# Shaping a minibinder against a DUF167 protein

The target was a DUF167 domain-containing protein from Thermithiobacillus, or possibly one domain of it.

Target sequence: MSQAAPAPYRWVAGDLILSVHVQPGAKRTQVAGLHAGAVKIRLQARPVEGAANAALIAFLAEQFGLPRKAVQILQGESSREKRLRLRTPAPERVAAVLQSWVLQA

Its site combined a strand (Y9 to V12), nearby loops and a helical face running from P91 to L103. The binder had 80 residues and met this site mainly through its second helix.

Starting binder: SKKLKKILKILKEIEQVFDRFINDKKRAVREYKERKRKAKSGGEADAAEAKLISDLNSAIMNFPLDMFLKLAAIYKVLNS

Modelled complex:
């Protein structure tokens, strides 16, 4: 398990599992990088409880072409380091989104 | 040499992509054999097989995605 650096994304049984590091309070939401086992996201959200999670879910749903209910925080609800499940996103959309994030970062 | 160092790092990461695929396959098969050995019914044996197929499909989907993204990263370096 430790021979390769973990990817911040994995397909698991048709779902996409993402590891993210969230930095709330940004002027605009943007992906800052894909490294150290996480997608680093600067998130435009008010610094109030729950607002960052709602903004993150909305952003990922929009990026991957999913309804918000298909985006679920599995771990780290109260942490900046989160794992999420994206239910059955289209593989071609996943490839396009991740490529975009790699190229812009 | 900075550009070259980045490319060499990505090529090393591509080696890790192959290693991950191999390890995912080995783990899926190992876990299947254990589930099959412990199965007490045809239903449990069928479930073990279904899980193996699901695990192998995940490995098959992850490998090309990982590779595609490493190639995109090389393209970015070459065109920076």
């Amino acid at each position: 398990m430790s021979q390769a650096a973990p990817a911040p994304y994995r397909w698991v049984a048709g779902d996409l599992i993402l590891s993210v590091h969230v930095q709330p309070g940004a002027k605009r939401t943007q992906v800052a990088g894909l490294h150290a086992g996480a997608v680093k996201i600067r998130l435009q959200a008010r610094p109030v409880e729950g607002a960052a999670n709602a903004a993150l879910i909305a952003f990922l749903a929009e990026q991957f072409g999913l309804p918000r209910k298909a985006v679920q925080i599995l771990q780290g609800e109260s942490s900046r380091e989160k794992r999420l499940r994206l239910r059955t996103p289209a593989p071609e959309r996943v490839a396009a989104v991740l490529q975009s994030w790699v190229l812009q970062a | 040499s900075k550009k070259l160092k980045k490319i060499l790092k990505i090529l090393k990461e591509i080696e890790q992509v192959f290693d991950r695929f191999i390890n995912d396959k080995k783990r899926a098969v190992r876990e299947y054999k254990e589930r099959k050995r412990k199965a007490k019914s045809g239903g449990e044996a069928d479930a073990a097989e279904a899980k193996l197929i699901s695990d192998l499909n995940s490995a098959i989907m992850n490998f090309p995605l990982d590779m595609f993204l490493k190639l995109a990263a090389i393209y970015k370096v070459l065109n920076s």

All structures and binding effects described here were predicted by computer, and none is an experimental finding. Each variant was compared with the parent sequence, meaning the best design up to that point.

## Along the second helix

The first replacement was F68H, in the binder's second helix, where phenylalanine had rested against target A95 and Q99. The modelled interface improved, and the variant became the parent sequence. Histidine stayed against Q99 and added a hydrogen bond to it, suggesting that a polar ring suited this glutamine. The gain came despite binder Q16 and R20 losing contact with target A4 and A5.

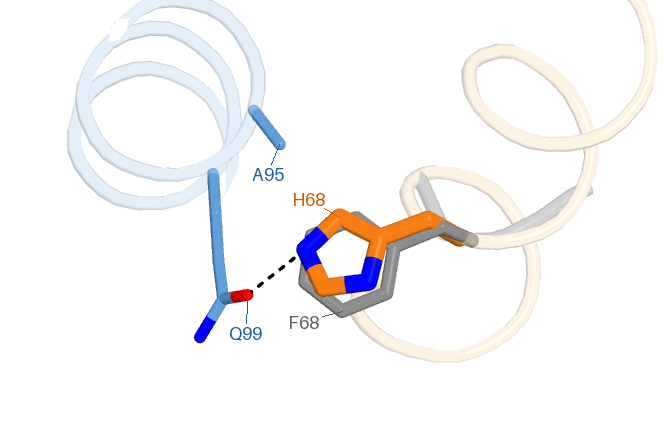
Binder F68H with target A95 and Q99, showing the old side chain in gray, the new one in orange and target residues in blue. These views use one predicted model apiece and draw its polar contacts as dashes; only those that persist from model to model count as bonds in the text.

Farther along the helix, A73K replaced an alanine that only grazed target V102. The modelled interface held steady, so A73 stayed. Lysine reached V102, and binder R20 regained its hydrogen bond to the target A5 backbone, but these additions apparently counted for little.

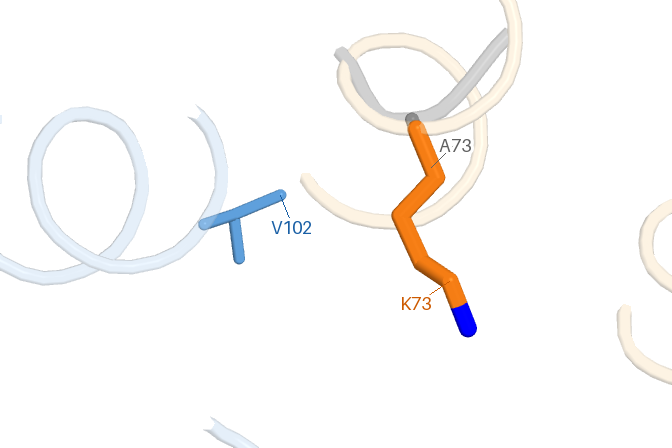
Binder A73K with target V102.

N57E changed a second-helix asparagine that had no lasting contact with the target. This improved the modelled interface and was carried forward. Glutamate made no lasting contact either, so direct interactions did not explain the gain. It may have helped by favoring a helix more than asparagine does.

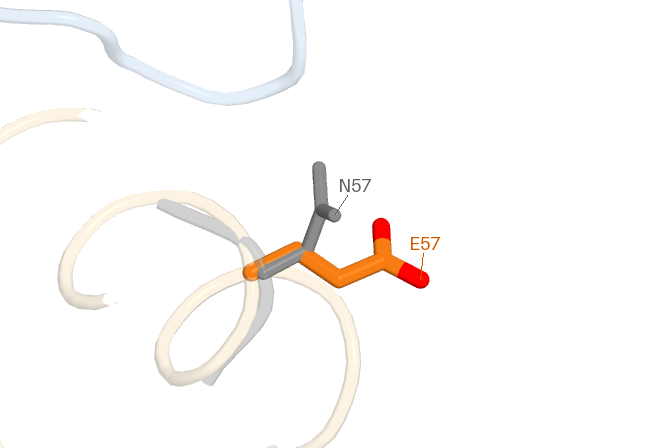
Binder N57E, with no target residue near enough to show.

Next came N62V. The asparagine had lain against target R10 and W11 and hydrogen-bonded to the W11 backbone. The modelled interface deteriorated sharply, and N62 was kept. No reliable binding pose emerged for the variant. Valine's side chain cannot form hydrogen bonds, so it probably removed an anchor to the target strand.

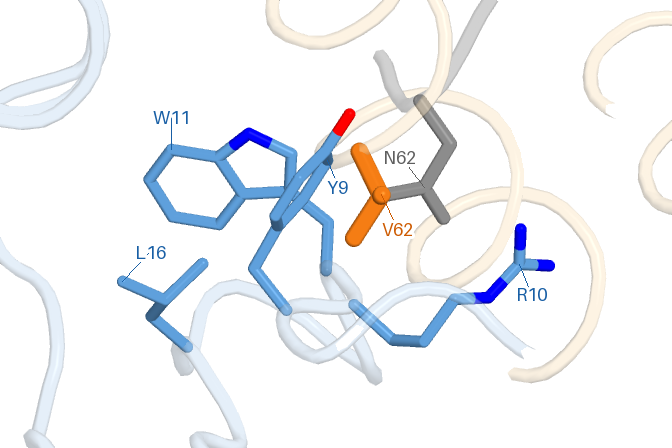
Binder N62V laid onto the parent's pose, with target Y9, R10, W11 and L16.

## Across both helices

One variant combined F18R in the first helix with L56I, L71F and A72V in the second. Of the original residues, only A72 touched the target, brushing Q99, V102 and L103. The modelled interface was essentially unchanged, and the set was dropped. V72 settled against those same target residues, while the other replacements made no stable contact. Binder H68 lost its packing on target A95 and Q99, so gains and losses may have cancelled.

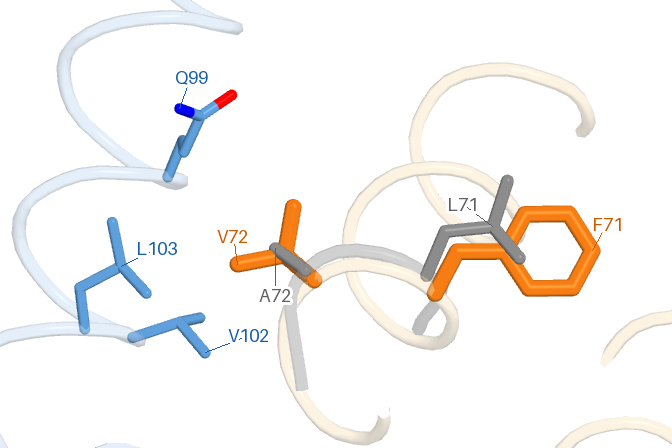
Binder A72V and L71F with target Q99, V102 and L103.

L65I swapped a second-helix leucine for its isomer. That leucine had nestled against target Y9, A95 and L98, where the strand met the helical face. A severe deterioration of the modelled interface followed, and L65 remained. The variant had no dependable pose. Isoleucine is similarly hydrophobic but branches closer to the backbone, which suggested that shape mattered here.

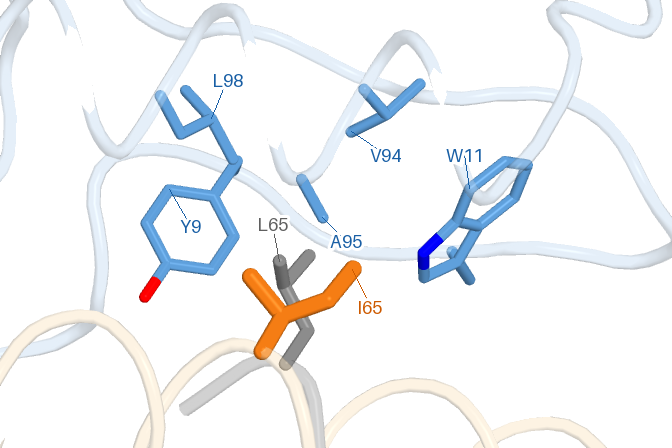
Binder L65I with target Y9, W11, V94, A95 and L98.

In the first helix, K33A shortened a lysine with no persistent target contact. The modelled interface stayed level, and the replacement was not adopted. Alanine also stayed clear of the target, which probably left it little to influence.

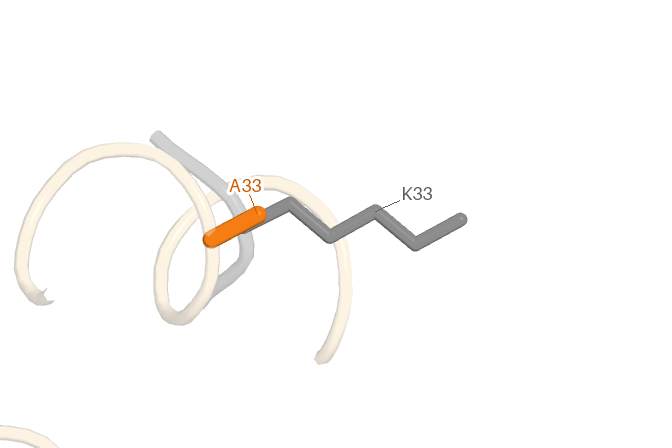
Binder K33A, with no target residue within drawing range.

## The middle of the second helix

H68M replaced the histidine that, in this parent sequence, touched target A95 and Q99 and hydrogen-bonded to Q99. The modelled interface deteriorated, so histidine stayed. Methionine packed against the same residues but lacked the hydrogen bond. Since phenylalanine had also fared worse than histidine, that polar link was the likely advantage.

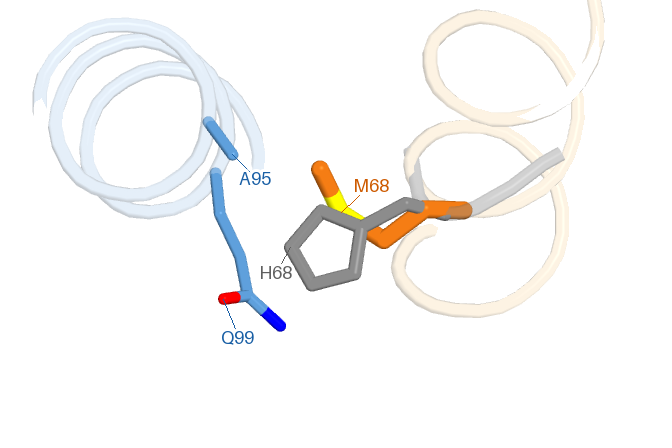
Binder H68M with target A95 and Q99.

P64A changed a proline within the second helix that had no sustained target contact. The modelled interface improved, giving a new parent sequence. Alanine made no sustained contact either, although binder R20 no longer sat near the similarly charged target R10. Proline lacks the backbone NH used in helical hydrogen bonding, so alanine may have steadied the helix beside L65. Reduced charge repulsion may also have helped.

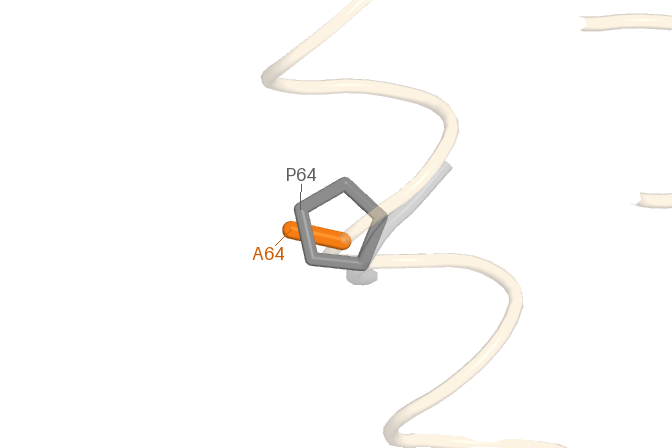
Binder P64A, with no target residue close enough to draw.

## The first helix

K33A was tried again on the new parent sequence, where the lysine still lay away from the target. Again the modelled interface showed no real change, and K33 stayed. The alanine remained out of contact, as before.

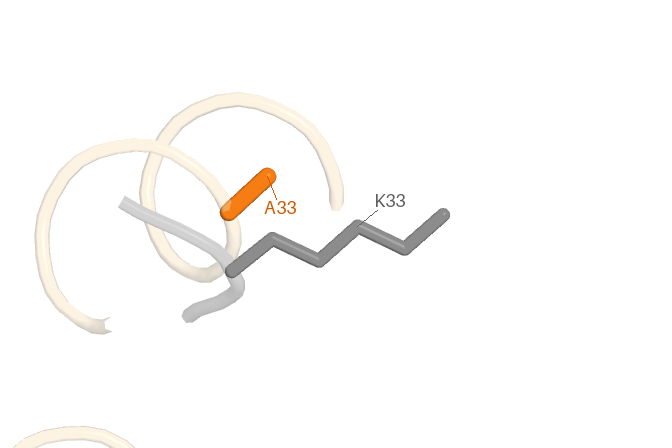
Binder K33A, shown with no target residue nearby.

K25L exchanged another lysine without stable target contacts for a hydrophobic residue. It left the modelled interface much as it was and was not kept. Leucine found no target surface to cover, which probably explained the indifference.

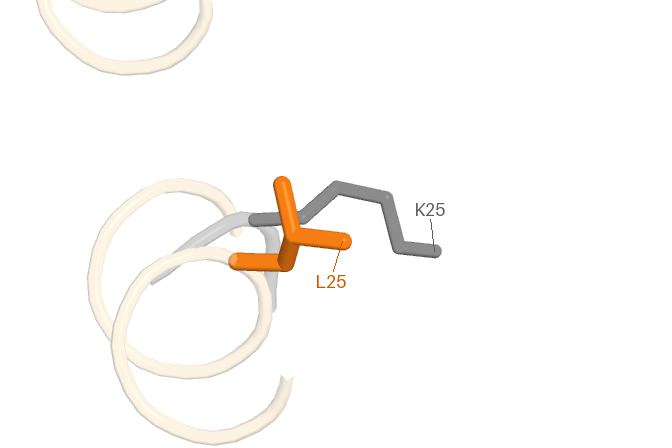
Binder K25L, with no target residue near enough to appear.

F18K put a charge in place of a phenylalanine that did not engage the target. The modelled interface neither improved nor deteriorated appreciably, so F18 remained. Lysine gained no partner, suggesting that this position had little bearing on recognition.

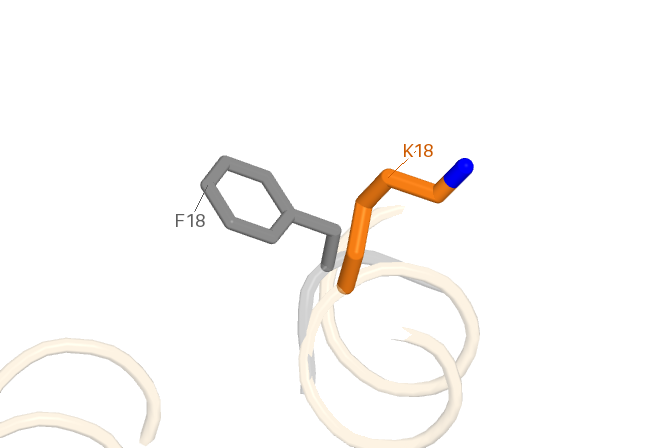
Binder F18K, with no target residue in range.

## Facing the end of the target helix

K76R altered a second-helix lysine that leaned on target L103 and hydrogen-bonded to the backbones of V102 and A105. The modelled interface was comparable, and lysine was retained. Arginine still leaned on L103 and bonded to the backbones of V102 and L103. Either positive side chain seemed able to serve the free carbonyl groups at the end of the target helix.

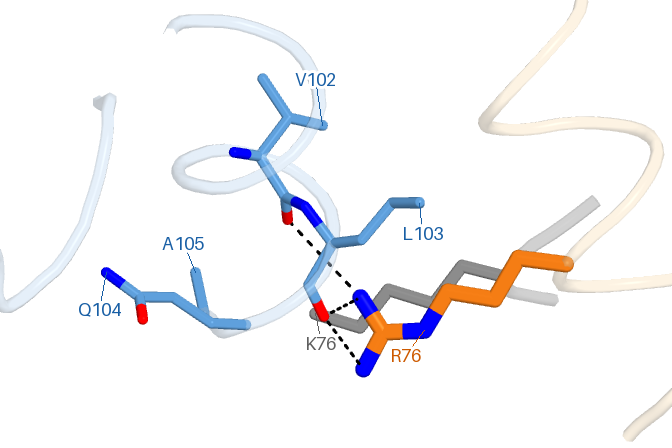
Binder K76R with target V102, L103, Q104 and A105.

Another variant joined K25L in the first helix to L71F, A72V and A73E in the second. K25 and L71 had no steady target contacts, A72 rested on target Q99, and A73 skimmed V102. Together they improved the modelled interface, and all four entered the parent sequence.

V72 covered target Q99, V102 and L103, whereas E73 only skimmed V102, and L25 and F71 stayed out of contact. Binder L65 lost its packing on target V94, and H68 its packing on A95 and Q99. Valine's broader hydrophobic coverage may have contributed, but no single replacement could be credited. K25L had been neutral alone, L71F and A72V had appeared in a neutral combination, and A73E was never tried separately.

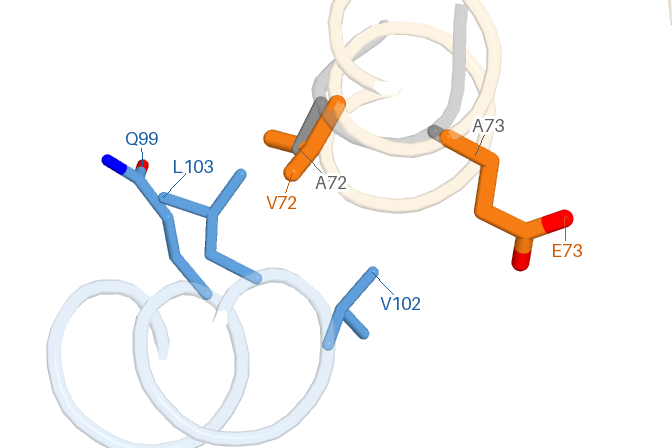
Binder A72V and A73E with target Q99, V102 and L103.

## Between the target's strand and helix

L65H introduced a polar ring where leucine had packed against target Y9, A95 and L98. The modelled interface deteriorated greatly, and leucine stayed. Histidine touched target Y9, W11, P91, V94 and A95, with hydrogen bonds involving Y9, W11 and P91, but no longer reached L98. Binder D66 gained a hydrogen bond to target Y9, and binder L69 shifted its packing from Q99 to V102. The added contacts evidently did not compensate. Together with L65I, this suggested that the pocket favored both leucine's shape and its nonpolar character.

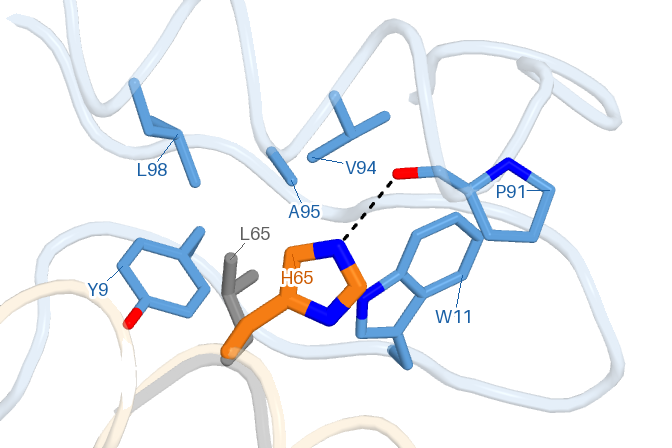
Binder L65H with target Y9, W11, P91, V94, A95 and L98.

One helical turn away, L69Q replaced a leucine lying against target Y9, L98 and Q99. Here the modelled interface deteriorated markedly, so L69 was preserved. Glutamine still touched Y9 and L98 and hydrogen-bonded to the backbones of L98 and Q99, while binder L65 regained contact with target V94. These gains probably could not repay the cost of burying a polar amide in a hydrophobic patch.

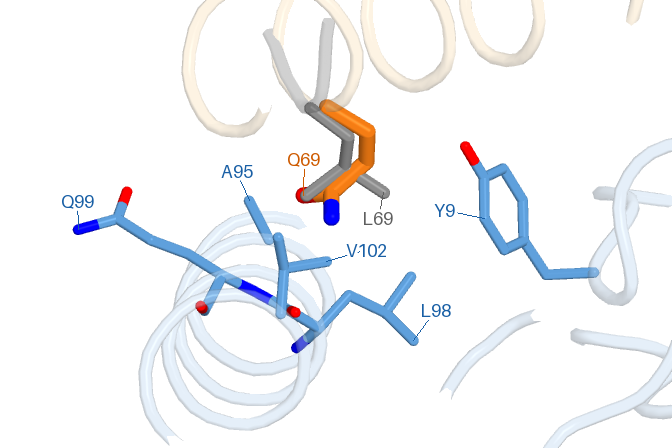
Binder L69Q with target Y9, A95, L98, Q99 and V102.

## What the target wanted from a binder

The best design carried K25L, N57E, P64A, F68H, L71F, A72V and A73E. Its modelled interface was confidently predicted and far better than the starting one.

Final binder: SKKLKKILKILKEIEQVFDRFINDLKRAVREYKERKRKAKSGGEADAAEAKLISDLESAIMNFALDMHLKFVEIYKVLNS

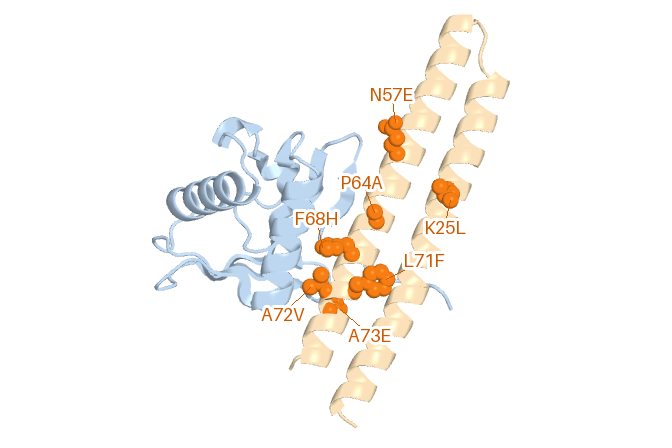
The whole final complex, with the target pale blue, the binder pale orange and side chains that differ from the start as orange spheres.

The predictions favored leucines at binder positions 65 and 69, covering the patch around target Y9 and L98. Around this core they favored polar partners: N62 for the target W11 backbone, H68 for target Q99, and lysine or arginine at position 76 for the end of the target helix. Helix-friendly E57 and A64 helped without steady target contact, while V72 was supported only as part of a combination.

Other contacts in the final model were never tested by replacement. Binder M61 packed against target W11 and P91, D66 hydrogen-bonded to target Y9, and S58 to the target A13 backbone. From the first helix, Q16, R20 and D24 met target A4, A5 and R10, respectively.

The predictions argued against isoleucine or histidine at binder position 65, glutamine at 69, valine at 62, nonpolar side chains at 68 and proline at 64. Extra hydrogen bonds did not make up for disturbing the leucine core.